A largely helical surface offers a binder no obvious way to separate its greasy contacts from its charged ones. At this site on the cell division protein ZapA from Erythrobacteraceae, leucine, alanine, phenylalanine and methionine lie among arginines and acidic residues, so a partner must cover the former without stranding the latter. The partner here was a 124-residue nanobody, numbered sequentially along its chain, as was the target. All structures and effects on binding came from computer modelling, and none was measured.

Target sequence: MAGKAAPEIYRHSTDVQILCTRARSLARAIDTAADEALGEESPELRRRALSLIVDFASMIEREAEDAIAKAERIEILSRAIKPVAEEEQ

Starting nanobody: QVQLQESGGGLVQAGGSLRLSCTVSGRIFSADILGWFRQAAGKGREFVAAMIWGVDLTYHTDSVKGRFTISKDSAKNTMYLQMNSLKPEDTAVYYCAHILGFFGGPWREEDINWGQGTQVTVSS

The two are predicted to dock like this:
């Protein structure tokens, strides 16, 4: 049990970092799409830029949920490494 | 609406390299999503890689990670797919795509503007 926890914690921690970095890039993509929509006179092209904002926001939500799940898994695995014995002495 | 023209396909030996190009014409937003799909004989089209045009964000399907790299030259309005360590399983028609819907979830063909395709054949 404990022998498998450290590699899995490392993998989940790396995944959280990757997911958060990607979410930050998607937030930048939203800013870019908003600027493009605000500057666009064509209704069709403006609608395309606004649709991208909706897509990117949905992707951020999914990636954040994924990162939360991995962080919860790290918490569980961390307890397997340091069991209740520390509290009991 | 953007127009897409692929080039650079051909015959290559296993382990070899090939770079595909996609020239994009028409209005491209920095937030637009562009990518590559492929279709092996008798199979459906499958996602290979995508990028957001003006943001440093790319996605690759697991089977090509570490071997294929998507990139662009903004001055030439050209997207590239660098394919290294090619395997016979990579043999397919490769399509440049302007993706109008989600590419991280289930994609629908009606949400994609397709190029004409370029054949890549990897011999053993």
């Amino acid at each position: 049990m404990a022998g498998k926890a450290a590699p899995e914690i490392y993998r989940h921690s790396t995944d959280v970092q990757i997911l958060c970095t990607r979410a930050r890039s998607l937030a930048r993509a939203i800013d870019t799409a908003a600027d493009e929509a605000l500057g666009e006179e064509s209704p069709e092209l403006r609608r395309r830029a606004l649709s991208l904002i909706v897509d990117f926001a949905s992707m951020i939500e999914r990636e954040a949920e994924d990162a939360i799940a991995k962080a919860e898994r790290i918490e569980i695995l961390s307890r397997a490494i340091k069991p209740v014995a520390e509290e009991e002495q | 609406q953007v127009q897409l023209q692929e080039s650079g396909g051909g015959l290559v030996q296993a382990g070899g390299s090939l770079r595909l190009s996609c020239t994009v014409s028409g209005r491209i937003f920095s937030a637009d999503i562009l990518g590559w799909f492929r279709q092996a004989a008798g199979k459906g089209r499958e996602f290979v890689a995508a990028m957001i045009w003006g943001v440093d964000l790319t996605y690759h399907t697991d089977s090509v990670k570490g071997r294929f790299t998507i990139s662009k030259d903004s001055a030439k309005n050209t997207m590239y797919l660098q394919m290294n360590s090619l395997k016979p399983e990579d043999t397919a028609v490769y399509y440049c795509a302007h993706i109008l819907g989600f590419f991280g979830g289930p994609w629908r063909e009606e949400d994609i503007n397709w190029g004409q395709g370029t054949q890549v054949t990897v011999s053993s």

In the starting model, CDR1 lay against the target's Glu36, Glu40 and Arg48, CDR2 covered its helix from Arg22 to Ala29, and CDR3 reached its Arg48 and Met59. Each round made swaps in the baseline, the best nanobody up to that point, and was judged against it.

## Round 1: Positions 102 and 103

F102H/F103I lowered computed binding. Phe102 had only grazed the target's Asp55 and Met59, whereas histidine lay against Asp55 and hydrogen-bonded to it. Ile103 kept the contact with Met59. These contacts did not explain the decline, and neither swap was tested alone.

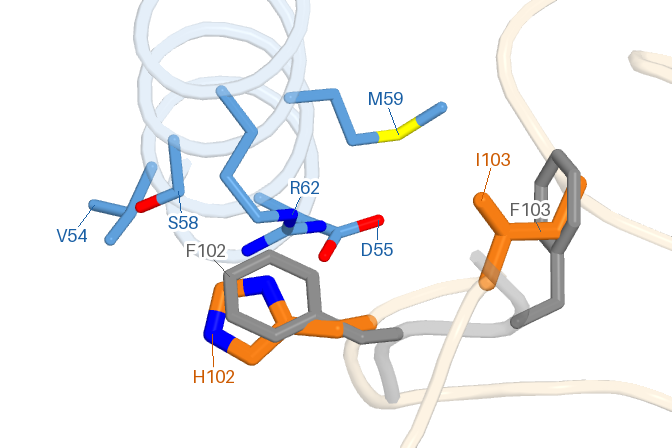
F102H/F103I near the target's Asp55 and Met59, with old side chains in gray, new ones in orange and target residues in blue. Each close-up shows one of several predicted models, with close polar atoms joined by dashes; the text follows the consensus of the predictions, so the two can differ.

## Round 2: Position 27

With R27L, computed binding was essentially unchanged, and the baseline stood. Leucine gave up the salt bridge to the target's Glu40 but rested against its Leu45, while the backbone hydrogen bond to its Arg48 survived. Nonpolar contact apparently made up for the lost charge pair.

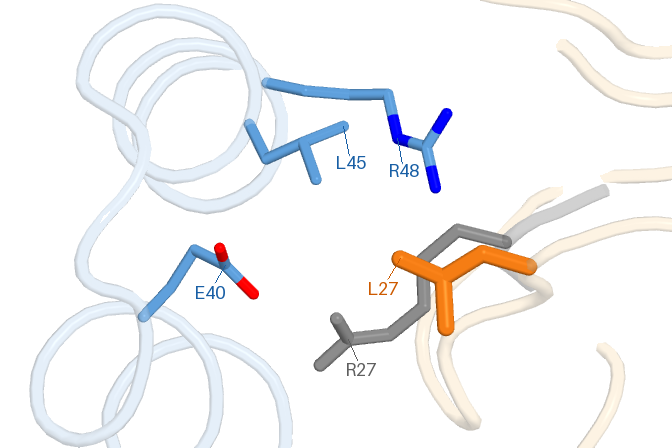
R27L with the target's Glu40, Leu45 and Arg48.

## Round 3: Positions 28 and 107

Computed binding went down with I28T/W107F. Either residue at 28 merely brushed the target's Arg48, and neither aromatic at 107 held a lasting contact with ZapA. The nanobody's Leu100 even gained contact with Arg48, so the cause may have lain in the loops' own structure.

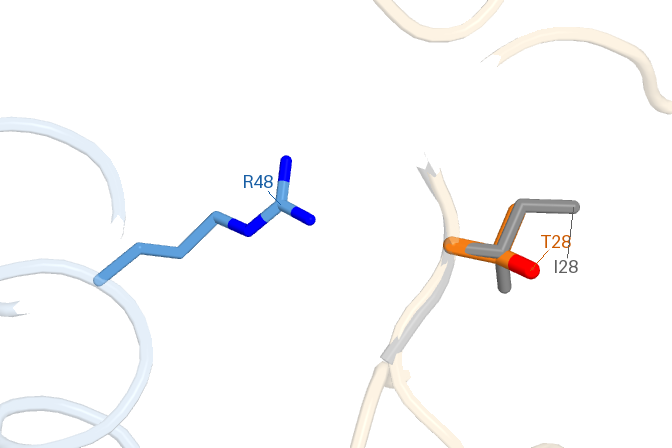
I28T beside the target's Arg48.

## Round 4: Positions 27 and 33

The pair R27T/I33L reduced computed binding. Threonine kept neither the salt bridge to the target's Glu40 nor the backbone bond to its Arg48. Leu33 lost isoleucine's hold on the target's Leu52 and Phe56, despite being its isomer. Either loss could have been responsible.

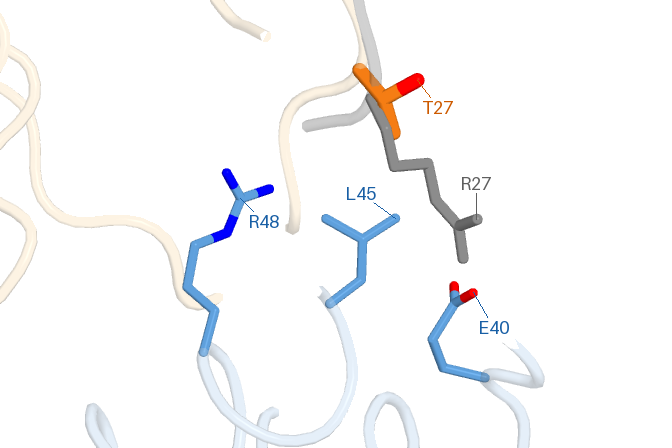
R27T with the target's Glu40, Leu45 and Arg48.

## Round 5: Position 31

A31T sent computed binding sharply down. Alanine had sat against the target's Ala33, with its backbone hydrogen-bonded to the target's Glu36. With threonine the complex could not be modelled reliably, perhaps because a branched side chain had no room so close to the helix.

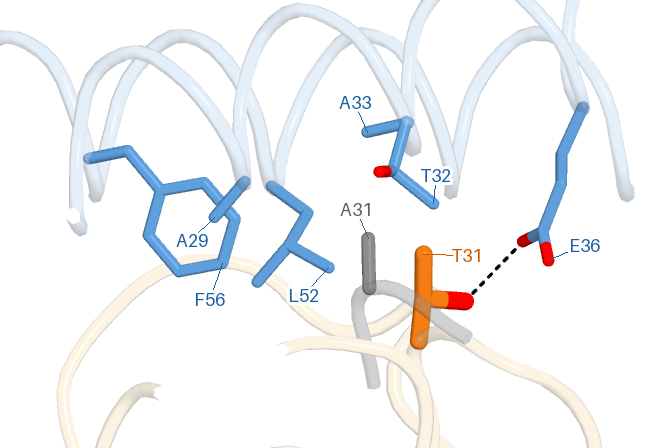
A31T among the target's Ala33, Glu36 and Leu52.

## Round 6: Positions 29 and 32

A large fall in computed binding followed F29I/D32N. Phe29 had nestled among the target's Glu36, Leu45, Arg48 and Ala49, and Asp32 had formed a salt bridge with Arg48. The swaps removed a ring and a charge together, and no dependable binding arrangement emerged to show which mattered more.

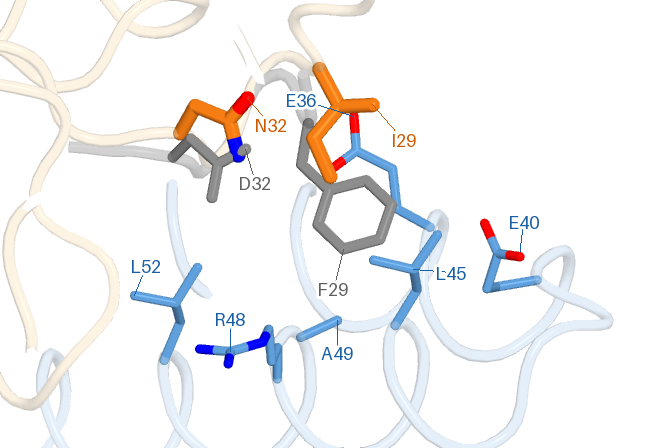
F29I/D32N near the target's Glu36, Leu45, Arg48 and Ala49.

## Round 7: Position 29

F29L raised computed binding and was carried forward. Leucine retained the target's Glu36, Arg48 and Ala49 as neighbors but no longer reached its Leu45, and the nanobody's Thr58 lost a backbone bond to the target's Arg22. Lost contacts could not explain a gain, though leucine may have fitted more comfortably than a rigid ring.

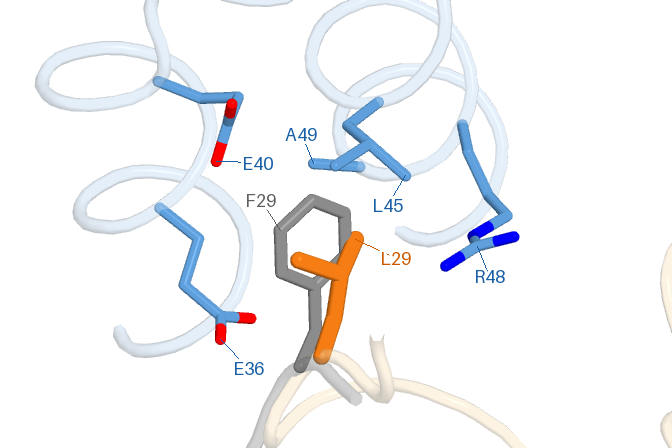
F29L among the target's Glu36, Leu45, Arg48 and Ala49.

## Round 8: Positions 55 and 102

Under V55I/F102R, computed binding declined. Ile55 touched the target's Ala29 just as valine had. Arg102 hydrogen-bonded to the target's Ser58, and the backbone of the nanobody's Phe103 gained a bond to the target's Asp55. However, the new positive charge lay close to the target's Arg62, a plausible penalty that could not be separated from the other swap.

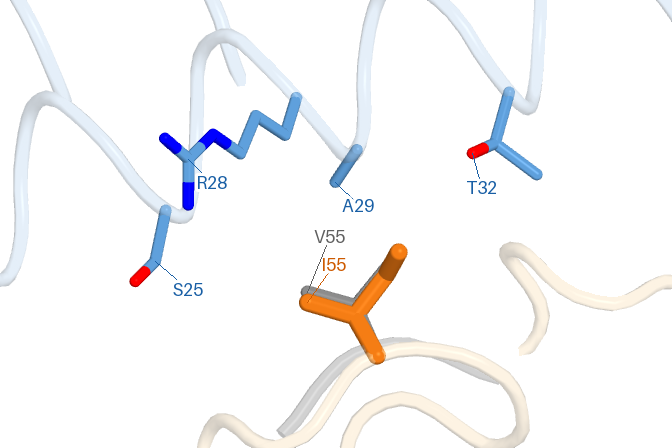
V55I near the target's Ser25, Ala29 and Thr32.

## Round 9: Position 101

Computed binding went up with G101K, which joined the baseline. Like glycine, lysine hardly met the target's Asp55, but the backbone of the nanobody's Phe103 now hydrogen-bonded to that aspartate. Replacing a flexible glycine may have steadied the loop, and a positive charge may have suited the acidic neighborhood.

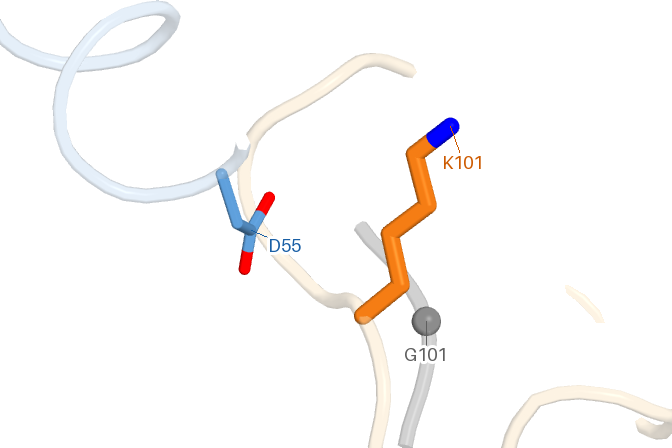
G101K beside the target's Asp55.

## Round 10: Position 32

D32E brought computed binding steeply down. Glutamate preserved the salt bridge to the target's Arg48, and the nanobody's Leu100 gained a backbone bond to it. Yet the nanobody's Arg27 and His98 lost their interactions with that arginine, and Ile33 left the target's Leu52. One extra methylene seemed enough to disturb the whole cluster.

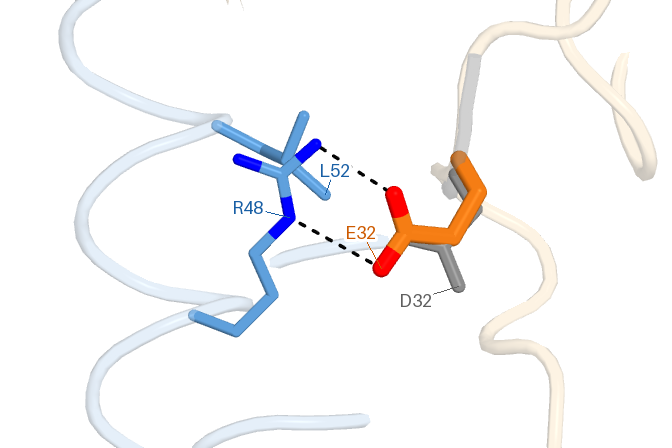
D32E with the target's Arg48 and Leu52.

## Round 11: Position 55

After V55L, computed binding was lower. Leucine reached the target's Arg28 as well as its Ala29, but the nanobody's Leu29 lost contact with the target's Arg48. Added bulk in CDR2 may have shifted how CDR1 sat.

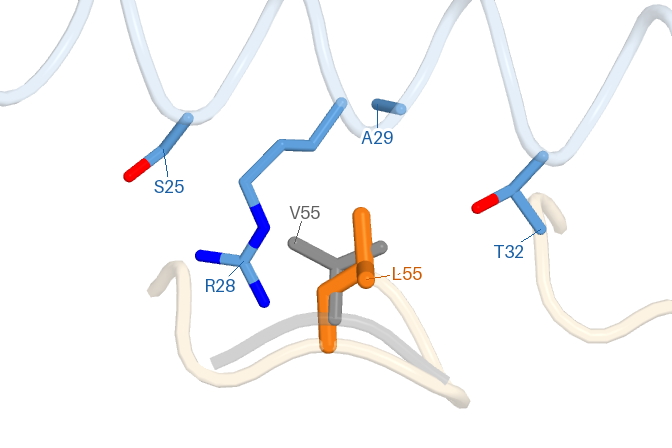
V55L near the target's Arg28 and Ala29.

## Round 12: Position 33

I33Y took computed binding down. Tyrosine lay against the target's Leu52 and Phe56, as isoleucine had, so the contacts offered no explanation. This nonpolar patch may have preferred isoleucine's particular shape to a large ring bearing a hydroxyl.

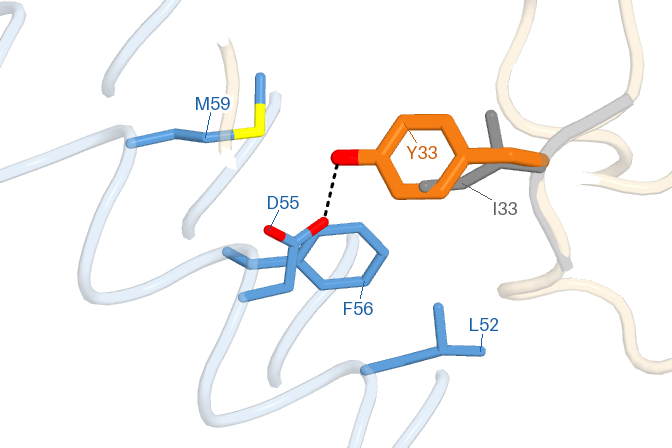
I33Y against the target's Leu52 and Phe56.

## Round 13: Position 29

Computed binding dropped heavily with L29V. Valine still touched the target's Glu36 but fell short of its Arg48 and Ala49. The nanobody's Phe103 also lost its backbone bond to the target's Asp55, although its Tyr59 gained a hydrogen bond to the target's Glu63. Position 29 appeared to need reach beyond an early branch, which would also fit round 6.

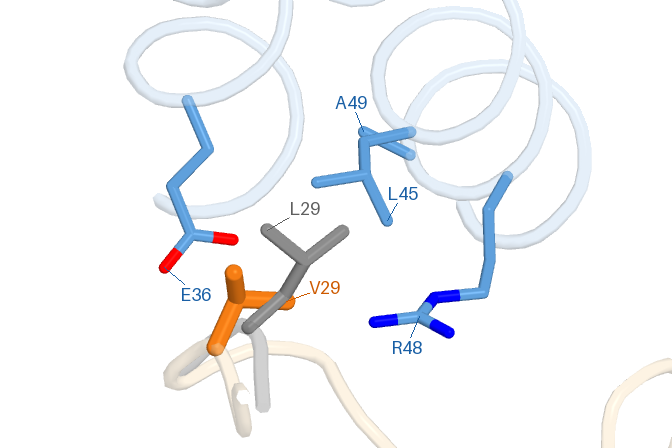
L29V among the target's Glu36, Arg48 and Ala49.

## Round 14: Position 98

H98M caused a major decline in computed binding. Histidine had rested against the target's Arg48, which methionine only skimmed, and the nanobody's Phe103 came away from the target's Met59. The flat ring probably supported both the arginine and the shape of CDR3 better than a flexible chain could.

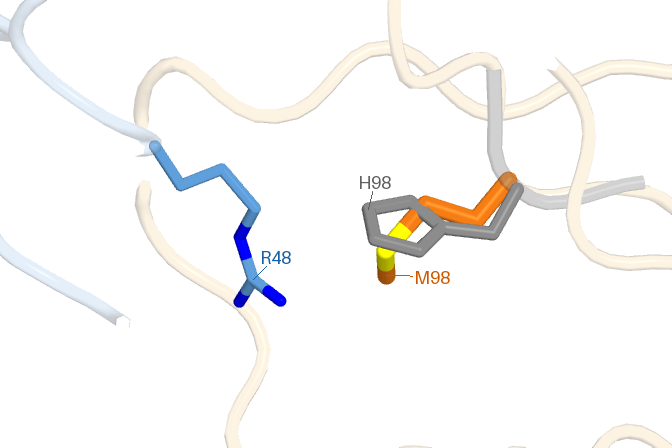
H98M beside the target's Arg48.

## Round 15: Position 32

With D32I, computed binding went far down. The salt bridge to the target's Arg48 vanished, as did that arginine's interactions with the nanobody's Arg27 and His98. Nanobody Ala31 lost its backbone bond to the target's Glu36, and new contacts from Ser30, Ala31 and Thr58 did not compensate. Together with round 10, this suggested that both the charge and the length of aspartate mattered.

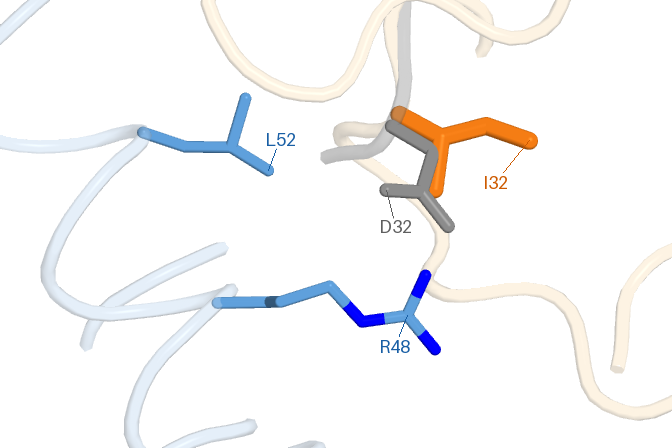
D32I with the target's Arg48 and Leu52.

## Round 16: Positions 59 and 103

Y59W/F103G increased computed binding, and both swaps entered the baseline. Tyr59 had leaned on the target's Arg22, whereas tryptophan covered its Met59. Glycine surrendered the ring contacts with the target's Asp55, Phe56 and Met59, but its backbone bonded to Arg62 as well as Asp55. The nanobody's Thr58 regained its backbone bond to Arg22. Tryptophan may have taken over the departed ring's role, though neither swap could be credited alone.

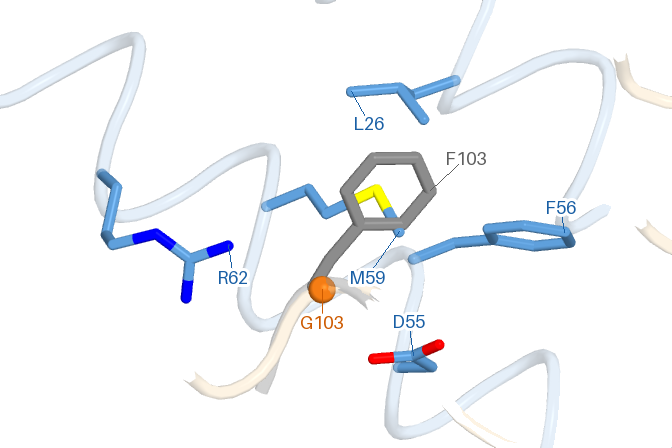
F103G near the target's Asp55, Phe56, Met59 and Arg62.

## Round 17: Positions 52 and 104

Computed binding fell with I52L/G104S. Leucine kept the contact with the target's Phe56, and serine, like glycine, scarcely reached its Arg62. The nanobody's Leu57 lost contact with the target's Arg22, while Trp59 gained it and Val55 met the target's Thr32. This reshuffling gave no clear cause.

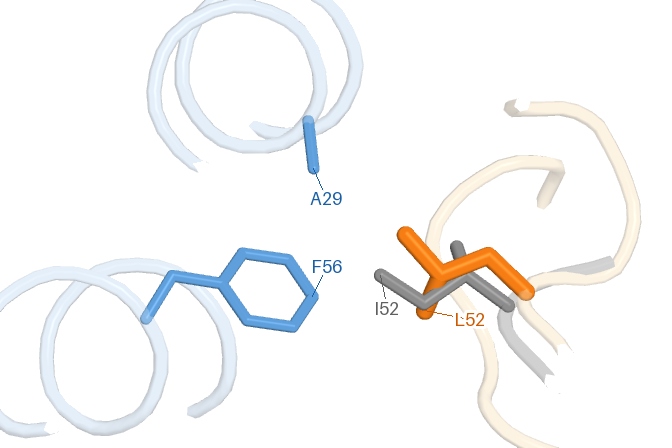
I52L near the target's Ala29 and Phe56.

## The resulting design

The best design was that of round 16, carrying F29L/Y59W/G101K/F103G. Its computed binding stood far above the starting nanobody's, and its interface was predicted with confidence.

Final nanobody: QVQLQESGGGLVQAGGSLRLSCTVSGRILSADILGWFRQAAGKGREFVAAMIWGVDLTWHTDSVKGRFTISKDSAKNTMYLQMNSLKPEDTAVYYCAHILKFGGGPWREEDINWGQGTQVTVSS

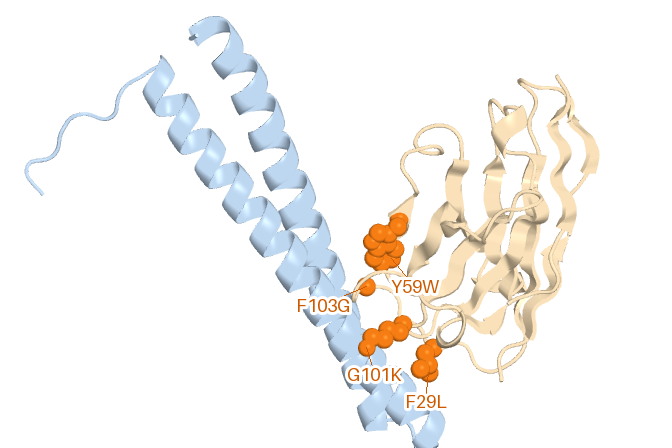
The whole final complex, with the target in pale blue, the nanobody in pale orange and side chains that differ from the start as orange spheres.

## What the predictions favored

The modelled interface centered on the target's Arg48, where the predictions favored a short acid at nanobody position 32, histidine at 98 and a backbone bond from 27, which could be arginine or leucine. Nearby, they favored leucine at 29 and a small alanine at 31, whose backbone joined that of Ser30 in binding the target's Glu36.

The target's nonpolar surface was best served by the nanobody's Ile33 and Ile52 at Phe56, its compact Val55 at Ala29 and its Leu57 along the same helix. Toward the target's Asp55, Met59 and Arg62, the predictions favored Lys101 and the combination of Trp59 with Gly103, which offered aromatic cover and backbone hydrogen bonds.

They disfavored valine at 29, threonine at 31, a longer or nonpolar residue at 32, methionine at 98 and extra bulk at 33 or 55. Less certainly, they argued against a positive charge facing the target's Arg62. Throughout, preserving the fit around Arg48 appeared to matter more than adding contacts elsewhere.